Side-chain swaps in a minibinder against FAP9

A binder lying along an exposed strand edge has to satisfy backbone hydrogen bonds while matching the greasy and charged side chains around them. That is the problem posed by this site on FAP9, a Ras superfamily GTPase-like flagellar protein, where a 70-residue minibinder presents a strand and a helix. All structures and outcomes here are computed predictions, untested by experiment.

Target sequence: MSSNNRALKIVVCGPVKGGKTSIANFIAGQTEQIGTGNRIYEPTVGVRILECEKQPGITGNKVPVEIWDVSGDQAFESCWPAIMKGVDGVMLVYNPEIPTHDIEVGIWFDQFVKRPKLDNRQCQVIAHRASPTPAPRSRLPPKLASLSGNILHTNFASVSQVITGFEDFLREVHQASMTQLRK

Starting binder: MRTREEREALARRLFDDVIEALKAKGIPPDGAEIRPDDDGYHFSLYPPGSKDPRVQRIHLFVVLERYERR

Modelled complex:
């Protein structure tokens, strides 16, 4: 699959209990609401690949997308370079209400964004709160300072925000793939 | 949506890529197996020294959507 019709590969990653699987399920269209917990809670699941079609931006035709929901278990670290092969974009999900996530999300940033040398426009940060009510914006962890323009603050009530944010992100990723073929 | 054959090819390619990633880290597996499951594929990777019961093998379960509607 090396033609212009290939699916855009989006990796969703971040520390455990950050809500990344609920976000991935919602974006892929498997759920109509952002769930209150992880859909997959098995220690042996390393990556889950969801196929969908999504619109890049507000207008235009839907394109095929693969969402790779990567386990937050760092025991799979040796497999991460393989998972990242051919990646078009990364969604970095954490919960700012969990104190250890500020440091943990920095580890994920280093491995999934900095080391692969992704452009800022290939990365979307999601600060997801496991609260049913809207919450004040949280500070971006210092390690993620370069992504200050690429952050979404979400909760279980943020349905349209997540959809619109993902569509905008996918536009950036799709435009990059259209002007430069990825290796 | 991918056919069954295309999903198997994706899983096989990822399995090969995982093996190459281990080699690049200097821990080439002594053995590796890929086994299908209803929901995806299990990769069992045996790093050097995995005959020692204290050395954990790597067991990566890769879940893929079936080509049928879920």
């Amino acid at each position: 699959m090396s033609s212009n019709n290939r699916a855009l590969k989006i990796v969703v990653c971040g520390p455990v209990k950050g809500g990344k699987t609920s976000i991935a399920n919602f974006i892929a269209g498997q759920t109509e609401q952002i769930g209150t917990g992880n859909r997959i809670y098995e220690p042996t699941v390393g990556v889950r690949i969801l196929e969908c079609e999504k619109q890049p931006g507000i207008t235009g035709n839907k394109v095929p997308v693969e969402i790779w929901d990567v386990s937050g278990d760092q025991a799979f670290e040796s497999c991460w370079p393989a998972i990242m092969k051919g990646v078009d974009g990364v969604m970095l999900v954490y919960n700012p209400e969990i104190p250890t996530h500020d440091i943990e999300v920095g580890i994920w940033f280093d491995q999934f964004v900095k080391r692969p040398k992704l452009d800022n426009r290939q990365c979307q940060v999601i600060a997801h709160r496991a609260s049913p009510t809207p919450a004040p914006r949280s500070r971006l962890p210092p390690k993620l300072a370069s992504l200050s323009g690429n952050i979404l603050h979400t909760n279980f009530a943020s349905v349209s925000q997540v959809i619109t944010g993902f569509e905008d992100f996918l536009r950036e990723v799709h435009q990059a793939s259209m002007t430069q073929l990825r290796k | 949506m991918r056919t069954r054959e295309e999903r198997e090819a994706l899983a096989r390619r990822l399995f090969d890529d995982v093996i190459e990633a281990l080699k690049a880290k200097g821990i080439p597996p002594d053995g590796a197996e890929i086994r299908p499951d209803d929901d995806g594929y299990h990769f069992s990777l045996y790093p050097p020294g995995s005959k020692d019961p204290r050395v954990q093998r790597i067991h990566l379960f890769v879940v893929l959507e079936r080509y049928e509607r879920r």

Each candidate carries swaps in the binder and is compared with the parent, the best design so far.

The p.Ala21Ile+p.Lys25Arg variant is predicted to lose much affinity. On the binder's helix, Ile21 adds target Ala82 to alanine's contact with Pro81, while Arg25 leaves target Ser78 and only grazes Pro81. Binder Val18 loses Ala82, and Leu60 loses target Phe76 and Cys79, suggesting that the added bulk unsettles neighbouring packing.

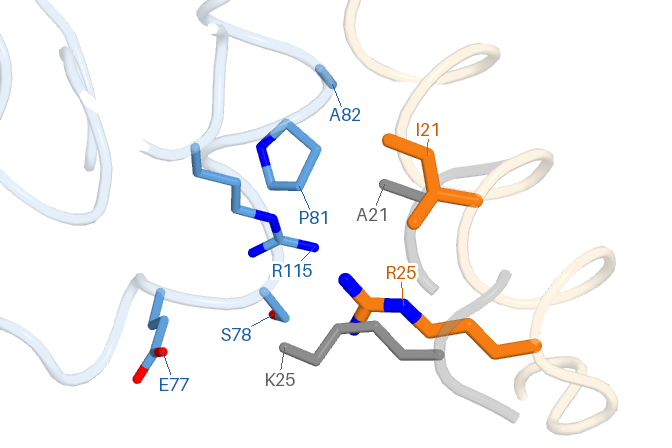
The p.Ala21Ile+p.Lys25Arg swaps near target Ser78, Pro81 and Ala82, with old side chains gray, new ones orange and target residues blue. The close-ups each come from a single predicted structure, whose polar contacts are dashed; the discussion ignores those that don't recur across predictions.

If p.Val18Ile+p.Leu64Phe is introduced, the computed verdict is improved binding. Helix residue 18 still meets target Cys79 and Ala82, strand residue 64 still meets Ile49, and binder Leu14 gains target Ile83. Binder Arg7 takes over from Arg2 in pairing with target Glu51. The larger hydrophobic side chains may fill the interface better, though neither is tested alone. This candidate becomes the parent.

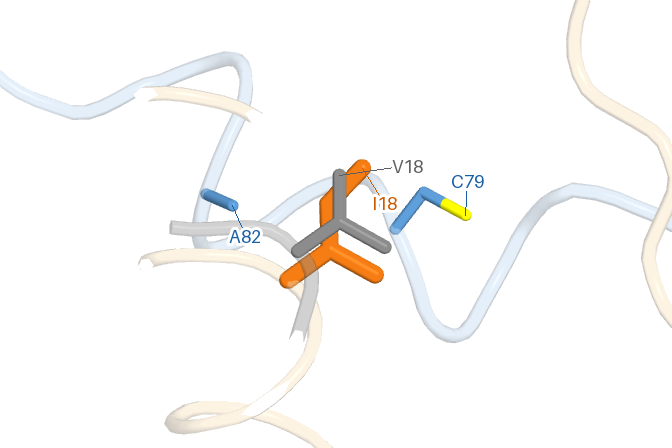
The p.Val18Ile swap beside target Cys79 and Ala82.

On a first computed look, p.Phe15Leu+p.Ala21Ile seems to hurt binding. Helix residue 15 has no steady target contact in either form. Ile21 settles against target Pro81 and Ala82, but binder Ile18 loses Ala82, so the two isoleucines may compete for space.

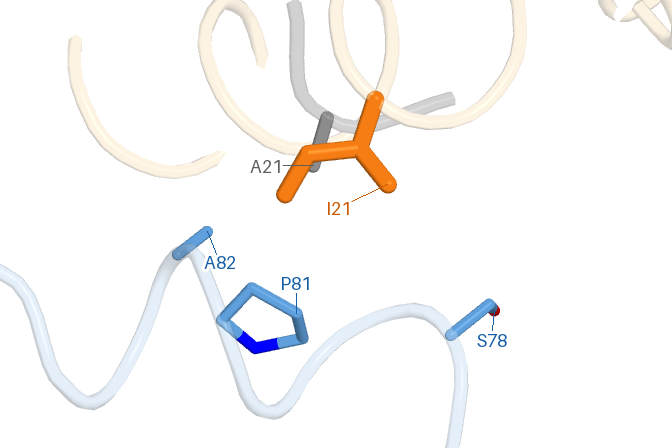
The p.Ala21Ile swap near target Ser78, Pro81 and Ala82.

In silico, p.Lys25Arg+p.His59Arg+p.Phe61Tyr should leave affinity about the same. Arg25 rests more firmly on target Ser78, and strand residue 59 still only brushes Phe76. Tyr61 preserves phenylalanine's contact with target Val45 and its backbone hydrogen bonds to Gly46 and Val47. The parent stays.

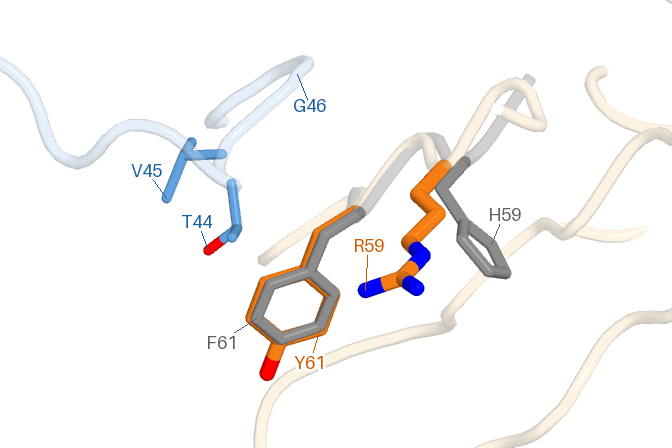
The p.Phe61Tyr and p.His59Arg swaps near target Thr44, Val45 and Gly46.

The pair p.Leu14Arg+p.Phe61Tyr is expected to weaken binding greatly. Leu14 had nestled against target Trp68, Ala82 and Ile83; arginine keeps Trp68 but turns to Ile49 and a salt bridge with Glu66. The pose shifts, and Tyr61 bonds further along the target strand, to Val47 and Ile49. Since the previous candidate tolerates tyrosine, a charge in this hydrophobic patch is the likelier cause.

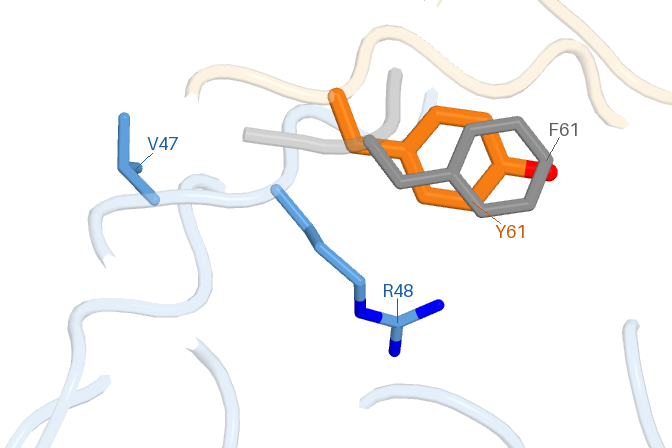
The p.Phe61Tyr swap near target Val47 and Arg48, with the old binder laid onto the new pose.

With p.Lys25Arg+p.Phe61Tyr+p.Arg69Ser, predicted binding improves. Arg25 only skims target Glu77 and Ser78, while Tyr61 adds Pro43 to its existing contacts. In the binder's tail, Ser69 lies against target Lys62, which arginine scarcely reached, perhaps because like charges repel. The neutral candidate sharing the first two swaps points toward serine, but it also carried p.His59Arg, so credit is uncertain. All three swaps enter the parent.

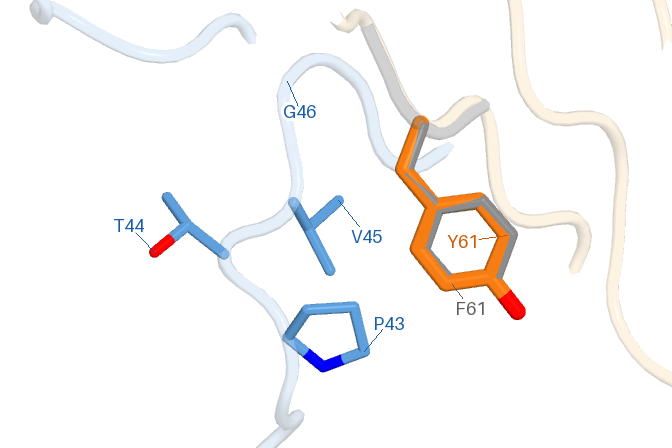
The p.Phe61Tyr swap beside target Pro43, Thr44, Val45 and Gly46.

The p.Arg7His+p.Ala21Ile+p.His59Arg variant loses affinity in the model. On the helix, His7 replaces a salt bridge to target Glu51 with a hydrogen bond and packing. Arg59 remains marginal to target Phe76. Ile21 again reaches target Pro81 and Ala82 as binder Ile18 loses Ala82, and Leu14 also loses target Trp68.

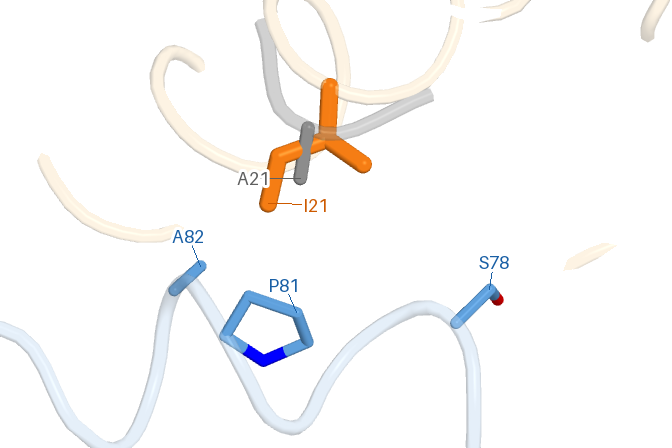
The p.Ala21Ile swap with target Ser78, Pro81 and Ala82.

Introducing p.Arg7Phe+p.Leu14Val+p.Leu60Phe brings a predicted verdict of severe impairment. Phe7 forfeits the salt bridge to target Glu51, and the shorter Val14 holds Trp68 but not Ala82 or Ile83. On the strand, Phe60 extends leucine's contacts with target Gly46 and Phe76 to Val47, Cys79 and Ile83, yet neighbouring Tyr61 loses Val45 and its backbone bond to Gly46. The ring may wedge the strands apart, though any of these swaps could contribute.

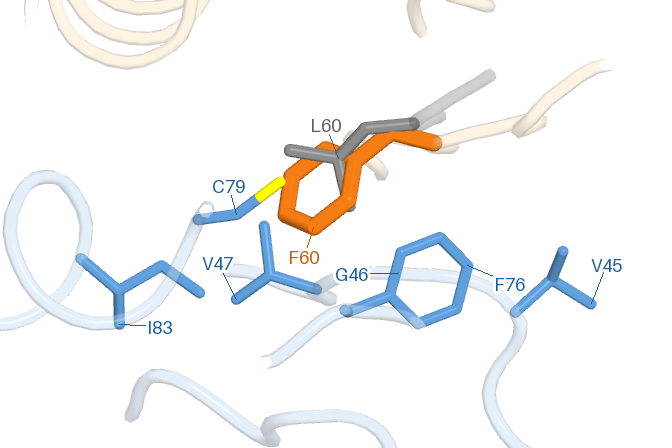
The p.Leu60Phe swap among target Gly46, Val47, Phe76, Cys79 and Ile83.

By prediction, p.Arg7His+p.His59Arg appears to hurt binding. His7 again hydrogen-bonds to target Glu51, binder Arg2 steps in with a salt bridge, and Arg59 just brushes target Thr44 and Phe76. These swaps thus carry a cost without Ile21, plausibly because the shorter, mostly neutral histidine is a poorer partner for glutamate.

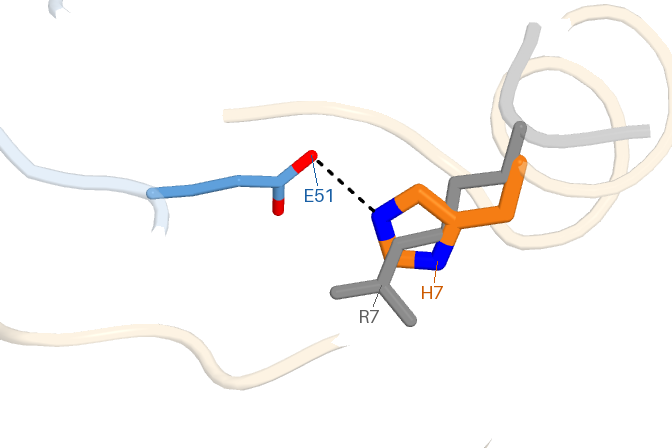
The p.Arg7His swap beside target Glu51.

In silico, p.Leu14Glu+p.Leu60Pro should lower affinity sharply. Glu14 abandons the hydrophobic patch and sits near the like charge of target Glu66. Pro60 loses target Gly46 and Phe76, merely grazing Thr44, and proline generally fits poorly in a strand. The pose shifts, and either swap could be responsible.

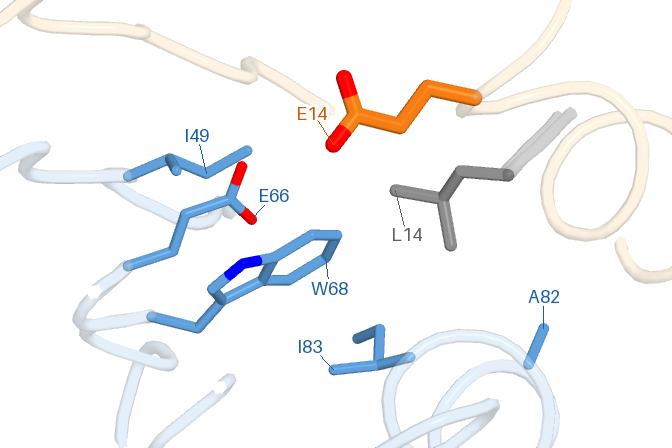
The p.Leu14Glu swap near target Glu66, Trp68, Ala82 and Ile83.

The combination p.Leu45Met+p.Tyr61Leu+p.Val62Ala is expected to weaken binding. On the binder's second strand, Met45 loses a faint contact with target Cys79. Leu61 keeps its backbone bonds and target Val45 but loses Pro43, while Ala62 gives up Ile49 and scarcely reaches Val47. Thinner hydrophobic cover, and alanine's lower preference for strands, may explain the result.

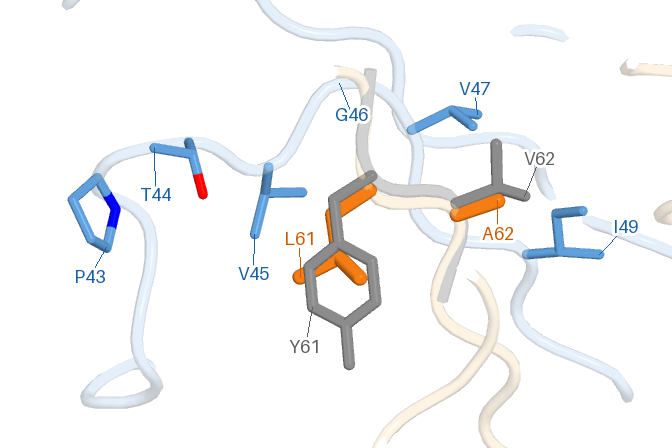
The p.Tyr61Leu and p.Val62Ala swaps near target Pro43, Val45, Val47 and Ile49.

With p.Ile19Ala+p.Val63Lys, modelled binding suffers. On the strand, Lys63 retains backbone bonds to target Val47 and Ile49 but loses valine's packing with Tyr41 and Val45. It gains a salt bridge to target Glu42 while approaching positive Arg39, apparently a poor exchange. Helix residue 19 has no steady target contact, though shrinking it could affect the binder's fold.

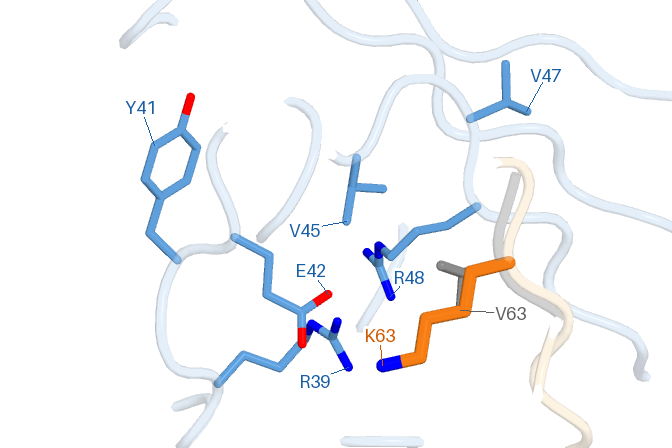
The p.Val63Lys swap among target Arg39, Tyr41, Glu42 and Val45.

The p.Glu65Tyr+p.Ser69Tyr variant is predicted to lose a great deal of affinity. Strand residue Glu65 had formed a hydrogen bond to target Tyr41 and a salt bridge to Arg48. Tyrosine loses both, although it lies against target Gln30 and Leu50 and keeps the backbone bonds to Ile49 and Glu51. Tyr69 also loosens the contact with target Lys62.

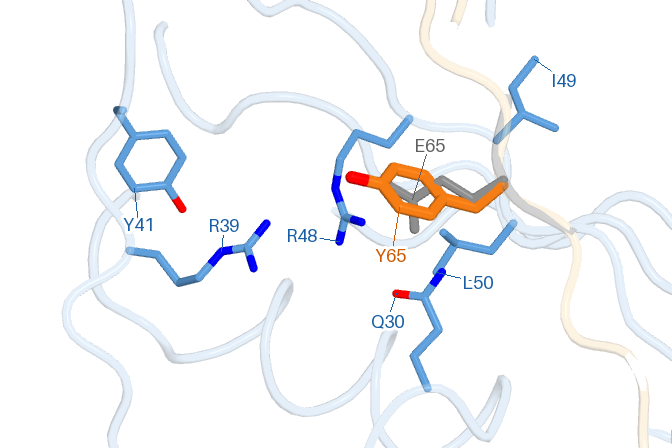
The p.Glu65Tyr swap near target Gln30, Tyr41, Arg48 and Leu50.

If p.Ile58Ser+p.Glu65Met is introduced, the computed verdict is marked impairment. Ser58 removes the strand's isoleucine contact with target Phe76. Met65 touches target Ile40, Arg48 and Leu50 but cannot reproduce glutamate's side-chain bonds. Both replacements of Glu65 accompany large predicted losses, suggesting that the carboxylate matters, though neither is isolated.

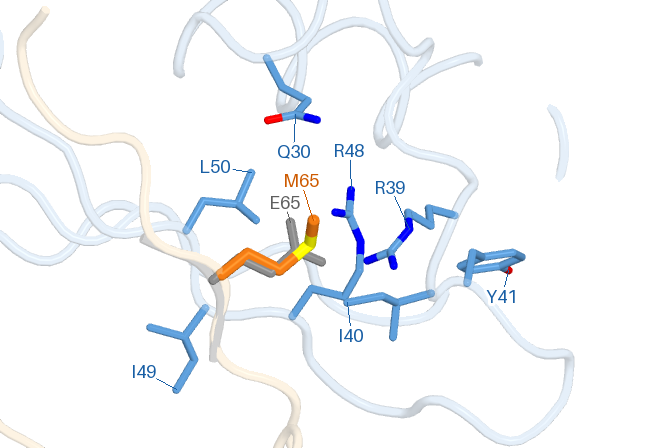
The p.Glu65Met swap near target Ile40, Tyr41, Arg48 and Leu50.

As modelled, p.Arg2His+p.Tyr61Asn seems neutral for binding. In the opening loop, His2 exchanges a salt bridge to target Glu66 for a hydrogen bond and touches Glu51. Asn61 loses side-chain packing with target Pro43 and Val45 but makes backbone bonds to Val45 and Val47. The ring at 61 therefore looks dispensable, unless histidine compensates. The parent stays.

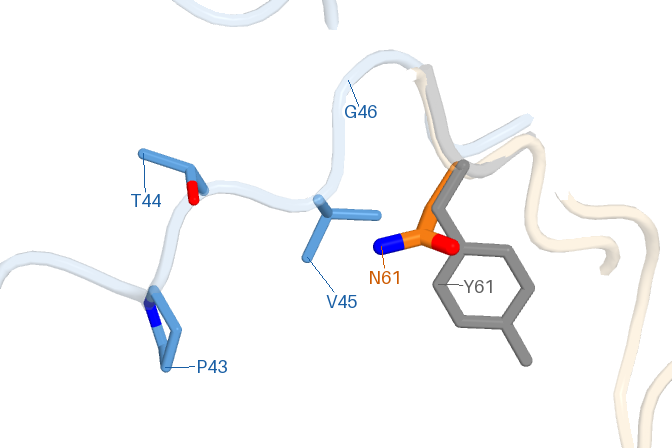
The p.Tyr61Asn swap beside target Pro43, Thr44, Val45 and Gly46.

The best design is thus p.Val18Ile+p.Lys25Arg+p.Phe61Tyr+p.Leu64Phe+p.Arg69Ser, predicted to bind better than the starting binder, with a confidently modelled interface.

Final binder: MRTREEREALARRLFDDIIEALKARGIPPDGAEIRPDDDGYHFSLYPPGSKDPRVQRIHLYVVFERYESR

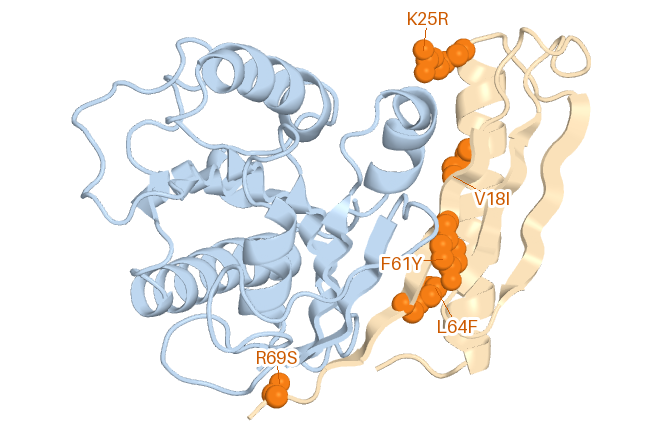
The final complex, with the target pale blue, the binder pale orange and side chains that differ from the start as orange spheres.

The predictions favor a binder whose residues 61, 63, 65 and 67 pair through their backbones with the target stretch from Gly46 to Glu51. They favor hydrophobic side chains along that strand: Ile58 and Leu60 at target Phe76, Val62 and Phe64 at Ile49, and Val63 at Tyr41 and Val45. On the helix, they favor Leu14 against target Trp68, Ala82 and Ile83, and Ile18 against Cys79 and Ala82. The favored polar partners are binder Glu65 for target Arg48 and Tyr41, Arg7 for Glu51, and a small, uncharged residue at 69 beside Lys62. Binder positions 2 and 61 appear more forgiving.

Although these inferences rest on combined swaps, the predictions argue against charge at binder positions 14 and 63, isoleucine in place of Ala21, phenylalanine or proline at 60, shrinking 14, 58 or 62, and removing the charge at 7 or 65.